Substitutions in a nanobody designed against a bacterial DUF6908 protein

The target is a bacterial DUF6908 domain-containing protein, with the sequence: MMKLYQAFATDLNQLLNSARAVRITVPGYMPLSVEEIGSSGDGYRLVSLCHYGEQNGDLMRDPDIVFLFHNLPDGAAAEPVSFRNDYLGIVQEVYRYDETGRRTHVVPSLKQELKEFARAWLATLREQGFFARTAVREILSP

The starting nanobody, numbered sequentially along its chain rather than by an antibody scheme, is: QVQLVESGGGLVQVGGSLRLSCVVSGSSFVIYLMGWYRQAPGKRREMVADIATSGFTNYAGSVKGRFTISRDNAKKTSYLQMNNVKPEDTGVYYCRLLSMGIYWGQGTQVTVSS

Here is the predicted structure of the unmutated complex.
């Protein structure tokens, strides 16, 4: 489980390639964005992995997985903590936080489901060419 | 338990049409990507088409303009409409989905005869 989260961090860092936000385009697929989006309620760095579609000129997440980064002495680990799909109207979060930033609730079944989904999705993105040099990479400005 | 049931395969004449279906059951997590792959004897399995939740599609160059993938999210079903089929379209067609993992159907044979 920690090895899997370390693999996620490796993949996300590879896609970012030292940038804070990138858009990656492979012909035939929706654009993929990888973006640092701030901090969790308890202060951990958050990175979004998101395919964007378009509906009536609005950007639609299909899907957006947010990863919470643990920067440990022996390497980074990325835990998937939310799922959003705008076409399905679904927003799901693994943790809830109080006003002081402490975690008050966890959804253990979702935590397991997002781990399995993220593993499959990142493998599929690699197969589709999003990690290849031929993918078109654009650094995004804040 | 996730199960994929493919149907619609069979014998079709060159220039004819077939429609393949794949029905997904048993998944409680969102089905993000549905696709079709094919394999001819002695060849590698190759992507034919896939479709995301949004309806966004991708096609192999060899089938673009002849095949159409679609999906019905409520029925958890994907369809591959195969038009103007050619002998090189012969093979076993597999449904593939991405959800809590990558899942494959058992395959359905498509045979294009002259």

All structures and outcomes here come from computational prediction, and none has been measured in an assay.

The first trial is T57A, in the binder's CDR2. With it in place, predicted binding is about the same as for the starting design. Threonine only grazes target G28, and alanine does likewise, so the hydroxyl and methyl groups that are removed seem to contribute little. The starting design is retained.

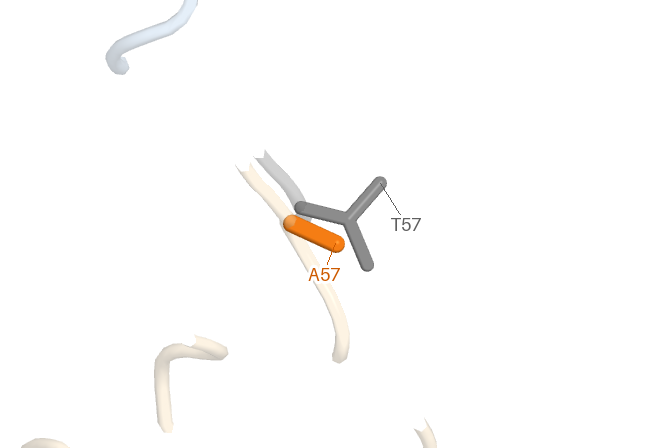
Close-up of T57A, with the old side chain in gray and the new one in orange; target residues, blue in these close-ups, are too distant to be drawn here. Here and below, any dashes link polar atoms that lie close in one sampled model; the text goes by what most predictions agree on, which may be fewer bonds.

Taken on its own, the neighboring substitution F56Y appears to favor binding in the model. Phenylalanine lies against the target loop at G28, Y29 and M30, and tyrosine stays against Y29 and M30. Its hydroxyl may suit a partly exposed site, but no new hydrogen bond appears, and the contacts do not explain the gain. F56Y is carried forward.

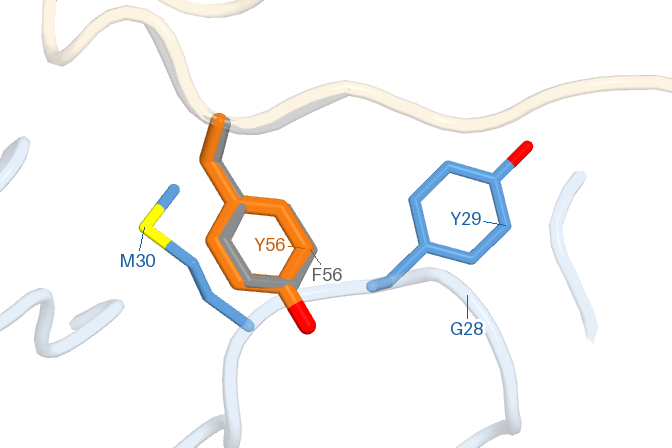
Close-up of F56Y with target residues G28, Y29 and M30.

The next trial is N58R, also in CDR2, and the predicted outcome is a large loss of affinity. Asparagine rests against target G28 and Y29 and forms a hydrogen bond with Y29. With arginine, the binder can no longer be placed on the target with confidence. A long, charged side chain may be hard to accommodate beside this loop, although there is no reliable structure to confirm it. N58 stays.

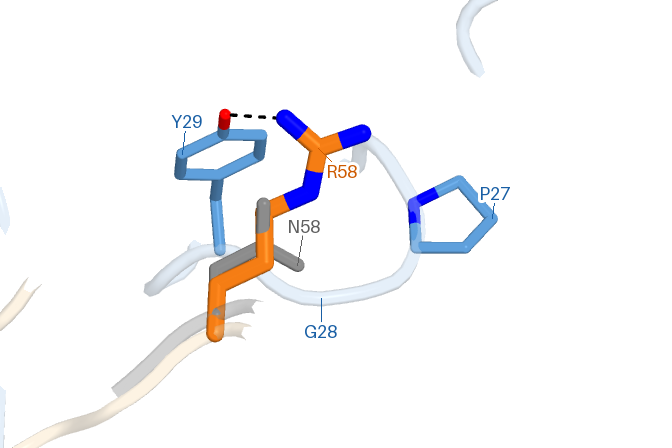
Close-up of N58R with target residues P27, G28 and Y29.

As a result of N58A, predicted affinity is neither gained nor lost. Alanine still touches target Y29, but the hydrogen bonds to that residue from binder positions 58 and 50 disappear, while binder Y56 gains one to its backbone. The asparagine's hydrogen bond therefore seems dispensable, which suggests that arginine's difficulty lies in the bulk or charge it adds. The best design so far is unchanged.

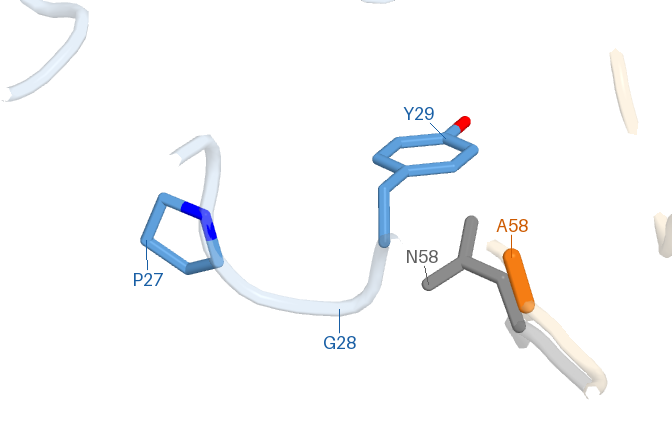
Close-up of N58A with target residues P27, G28 and Y29.

For G101F, in CDR3, the computed effect on binding is unfavorable. Glycine makes only marginal contact with A120 on the target helix. Phenylalanine reaches target E116, and binder M100 gains both a contact with E116 and a backbone hydrogen bond with F117. These added contacts do not account for a loss. The loop may need glycine's conformational freedom, or the ring may be a poor neighbor for a carboxylate. G101 is kept.

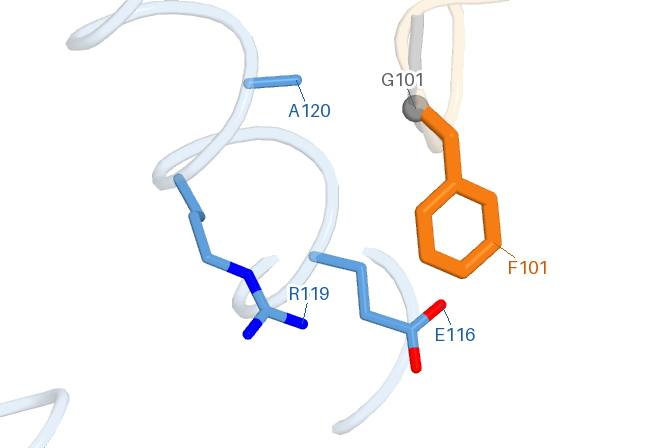
Close-up of G101F with target residues E116, R119 and A120.

Variant M100R behaves in the prediction as an improved binder. Methionine at this CDR3 position touches target E113. Arginine lies along both E113 and E116, forms salt bridges with them, and makes a backbone-to-backbone hydrogen bond with F117. A long, positively charged side chain is a plausible match for this acidic stretch of helix, though the comparison does not separate charge from the better backbone contact. M100R joins F56Y in the best design so far.

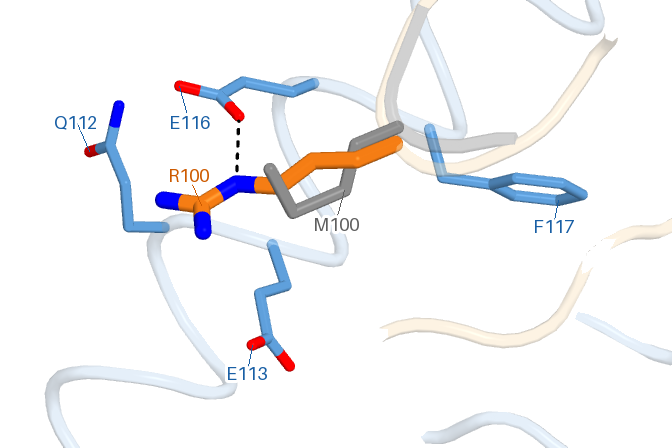
Close-up of M100R with target residues Q112, E113, E116 and F117.

With N58A in place, now on the F56Y+M100R background, predicted binding is about the same as for the best design so far. Alanine again gives up the contact with target G28 and the hydrogen bond to Y29, while still touching Y29. The same result on both backgrounds supports the view that this hydrogen bond adds little. The substitution is not adopted.

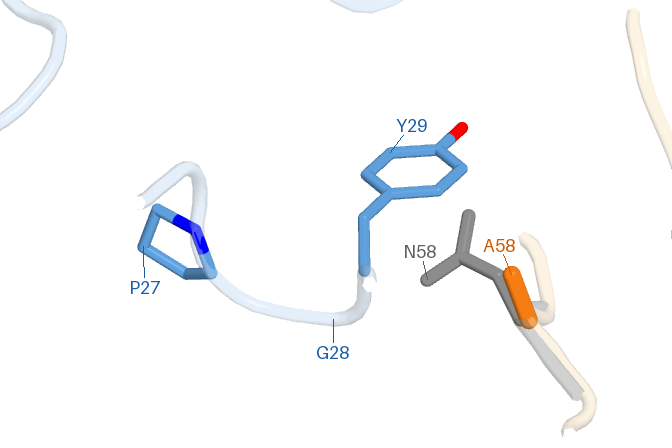
Close-up of N58A on the F56Y+M100R background, with target residues P27, G28 and Y29.

Taken on its own, F29D in CDR1 appears to strongly disfavor binding in the model. The binder's F29 nestles among target F83, E113, L114 and F117, a largely hydrophobic site between a strand and the helix. Aspartate holds no stable contact with the target. The disturbance spreads, as binder V30 leaves L88 and binder Y32 loses D62 and touches F83. A short, charged side chain presumably cannot fill the site, and it would be costly to bury near E113. F29 is retained.

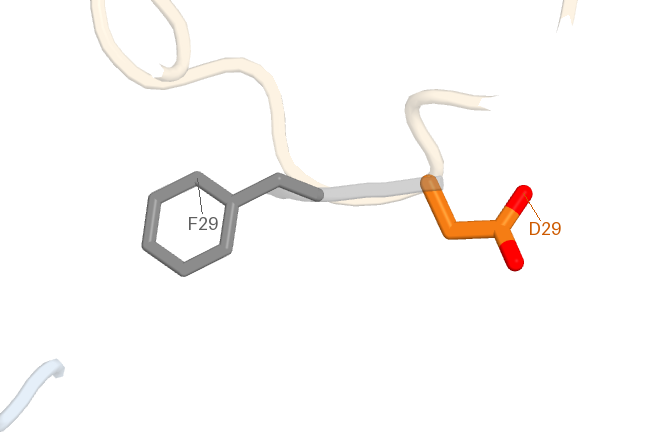
Close-up of F29D, with the old binder laid onto the new pose and no target residue near enough to be drawn.

The next trial is A52P, in CDR2, and the predicted outcome is a gain of affinity. Alanine only skims target M30 and D62, whereas proline sits firmly against M30. Nearby, binder T53 gains a hydrogen bond to N85 and S54 fits more closely against D62, although Y32 loses contact with W121. Proline's ring offers a compact nonpolar surface and restricts the backbone, so it may hold the following residues in a useful arrangement. The best design so far becomes A52P+F56Y+M100R.

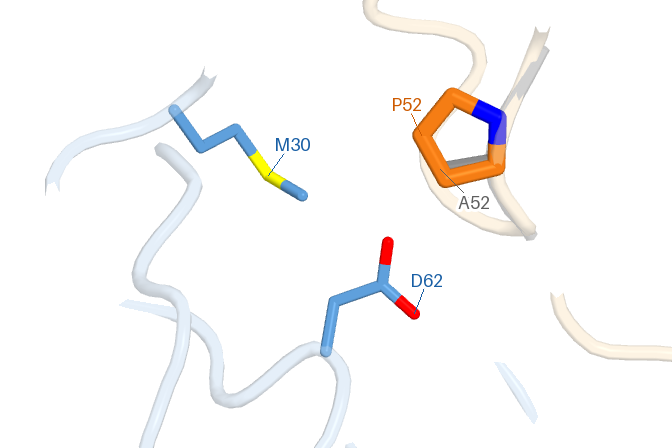
Close-up of A52P with target residues M30 and D62.

As a result of P52L, predicted affinity is lost. Leucine touches target M30 just as proline does. Binder Y32 regains W121 and Y56 forms a hydrogen bond to the backbone of target Y29, but R96 in CDR3 loses its hydrogen bond to T124. Nonpolar contact with M30 thus seems insufficient, and proline's advantage over both alanine and leucine may lie in its shape and rigidity. P52 stays.

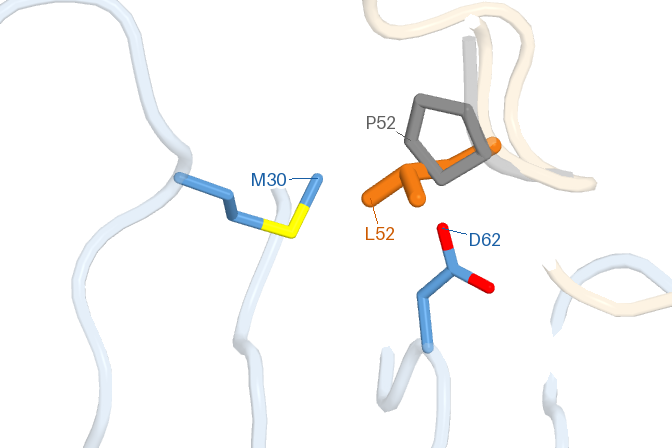
Close-up of P52L with target residues M30 and D62.

For Y32W, in CDR1, the computed effect on binding is neutral. Tyrosine contacts target D62, P63 and F117 and forms a hydrogen bond with the backbone of D62. Tryptophan preserves these interactions, extends to H51 and W121, and adds a hydrogen bond to the D62 side chain. Meanwhile, binder R100 loses its backbone hydrogen bond with F117. The larger ring appears to fit, but its gains may be offset elsewhere, and Y32 is kept.

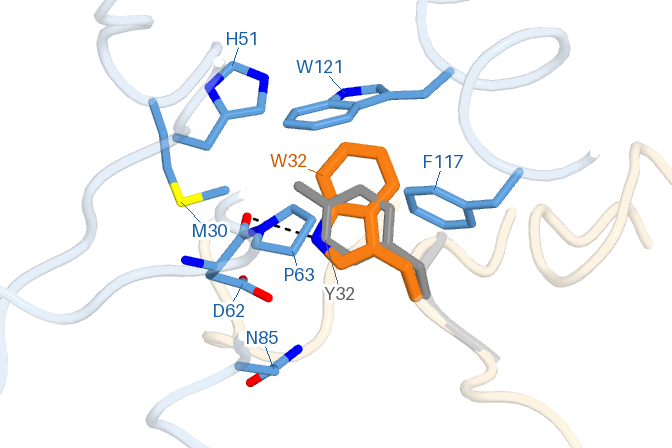
Close-up of Y32W with target residues M30, H51, D62, P63, N85, F117 and W121.

Variant S54V behaves in the prediction as a severely compromised binder. This CDR2 serine forms hydrogen bonds with target D62 through both its backbone and its side chain, and also touches Y87. Valine keeps only the Y87 contact. Binder T53 picks up a backbone hydrogen bond to D62, but Y32 loses its own bond to that residue and V30 leaves L88. Replacing a hydroxyl with a branched nonpolar group probably deprives the carboxylate of a partner and crowds it. S54 is retained.

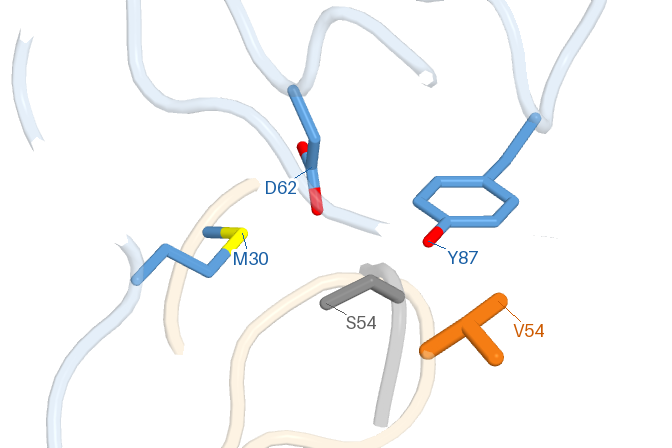
Close-up of S54V with target residues M30, D62 and Y87.

With S54T in place, predicted binding is weaker than for the best design so far, though the loss is smaller than with valine. Threonine keeps serine's hydrogen bonds to target D62 and its contact with Y87, and also touches M30. The contacts alone do not explain the decline. Together, the two trials suggest that the hydroxyl matters and that a branched side chain fits this spot poorly. Serine again stays.

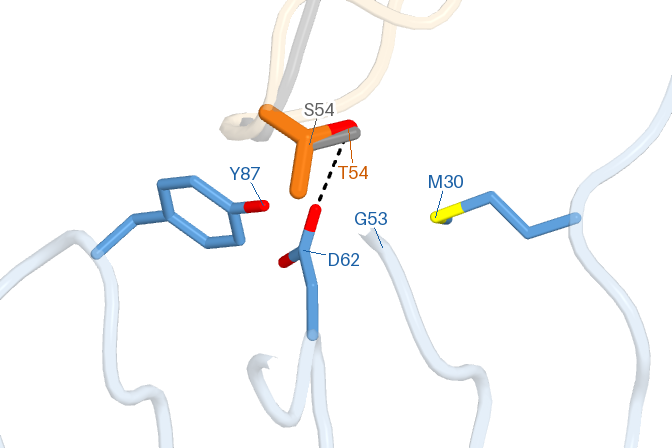
Close-up of S54T with target residues M30, G53, D62 and Y87.

Taken on its own, L98Y in CDR3 appears to strongly disfavor binding in the model. Leucine fits against the face of the target helix formed by F117, A120, W121 and T124. With tyrosine, the prediction yields no trustworthy arrangement of the complex. A longer, rigid ring with a polar tip is probably too much for a mostly nonpolar surface that leucine already fits. L98 is kept.

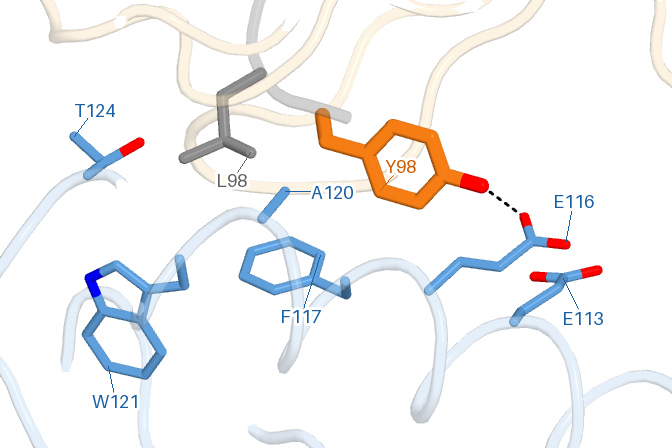
Close-up of L98Y with target residues E113, E116, F117, A120, W121 and T124.

The next trial is F29Y, in CDR1, and the predicted outcome is a large loss of affinity. Only a hydroxyl is added, yet the binder's ring no longer stays in contact with target F83, E113, L114 or F117. As with aspartate, binder V30 leaves L88 and Y32 trades D62 for F83. A salt bridge gained between binder R100 and E113 does not compensate. Since even an aromatic replacement fails, the site seems to need a nonpolar group of closely matched size. F29 remains.

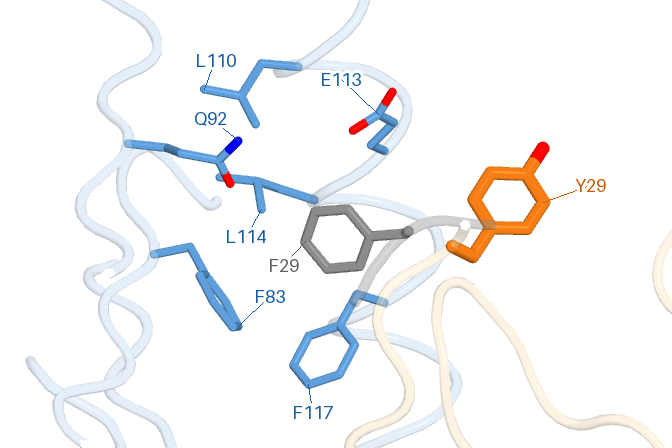
Close-up of F29Y with target residues F83, Q92, L110, E113, L114 and F117.

As a result of S99L, in CDR3, much of the predicted affinity is lost. Serine and leucine each make only glancing contact with target F117. The telling change is in CDR1, where binder F29 loses its contacts with F83, L114 and F117. The bulkier leucine may displace that ring or reshape the loops around it, so a position with almost no direct role can still matter through its neighbors. S99 is retained.

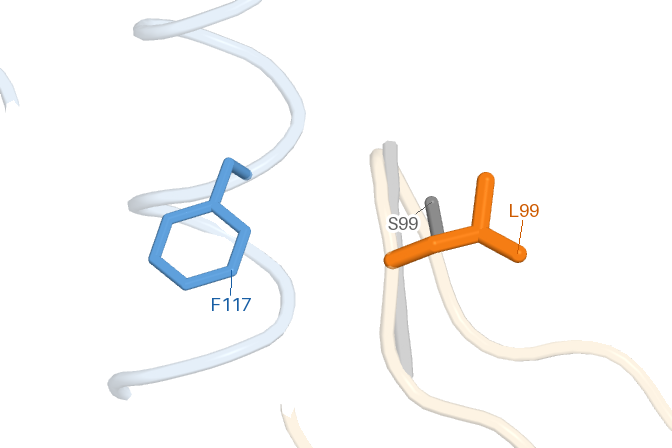
Close-up of S99L with target residue F117.

For Y32F, in CDR1, the computed effect on binding is unfavorable. Phenylalanine keeps the contacts with target D62, P63 and F117 and adds M30 and W121, but it has no hydroxyl to bond with the D62 backbone. Binder T53 gains a backbone hydrogen bond to D62, apparently without making up the difference. Tyrosine and tryptophan can both donate a hydrogen bond and fare alike, which suggests that this position wants a donor on its ring. Y32 stays.

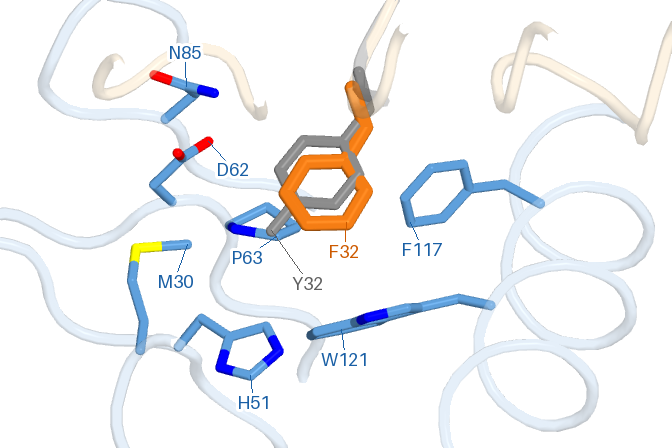
Close-up of Y32F with target residues M30, H51, D62, P63, N85, F117 and W121.

Variant R100E behaves in the prediction as a binder equivalent to the best design so far. In that design, the CDR3 arginine lies against target E113 and E116, with a salt bridge to E116 and a backbone hydrogen bond to F117. Glutamate makes only faint contact with E116 and F117. The contacts do not explain why reversing the charge is tolerated, and the result cautions against crediting the earlier gain from M100R to salt bridges alone. R100 is kept.

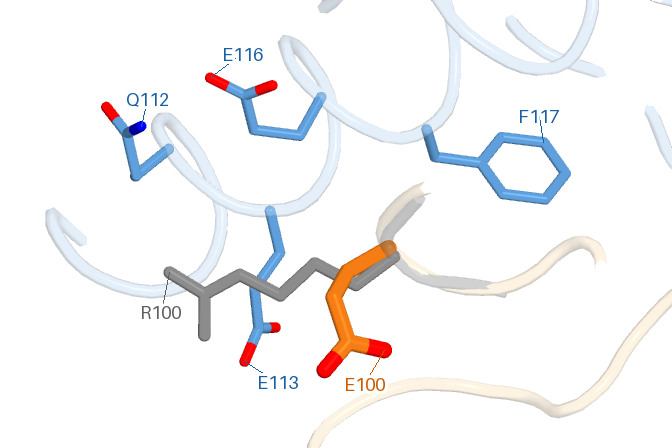
Close-up of R100E with target residues Q112, E113, E116 and F117.

The best design overall carries A52P+F56Y+M100R. It is predicted to bind far better than the starting nanobody, and its interface is modelled with confidence. Its sequence is: QVQLVESGGGLVQVGGSLRLSCVVSGSSFVIYLMGWYRQAPGKRREMVADIPTSGYTNYAGSVKGRFTISRDNAKKTSYLQMNNVKPEDTGVYYCRLLSRGIYWGQGTQVTVSS

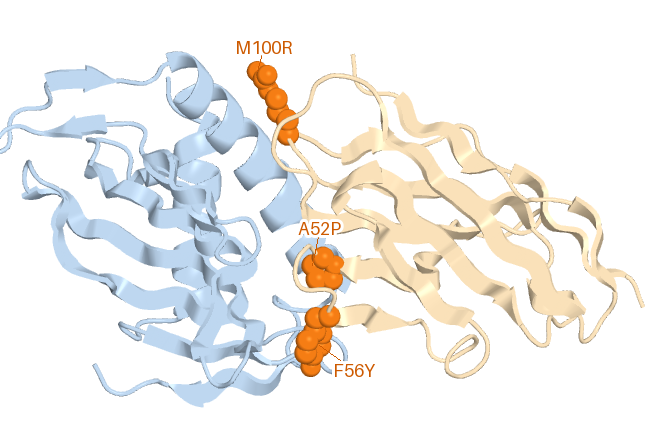
The whole final complex, with the target in pale blue, the binder in pale orange and the side chains that differ from the start as orange spheres.

The predictions favor a binder that combines closely fitted nonpolar side chains with hydrogen bonds around target D62. Binder position 29 wants phenylalanine in the site formed by target F83, L114 and F117, and position 98 wants leucine against the helix at F117, A120, W121 and T124. Next to D62, the favored residues are a small, unbranched serine at binder position 54 and an aromatic hydrogen bond donor, tyrosine or tryptophan, at position 32. Along the target loop from G28 to M30, proline at binder position 52 and tyrosine at 56 do best among the residues tried.

Other binder positions are more permissive in the model. Arginine is preferred to methionine at 100, although glutamate does about as well there, and alanine is tolerated at 57 and 58. The changes to avoid are charge or an added hydroxyl at 29, tyrosine at 98, branching at 54, loss of the donor at 32, leucine at 52, arginine at 58, and bulky replacements for S99 and G101. On this target, the predictions reward preserving the fit of the central residues more reliably than adding contacts.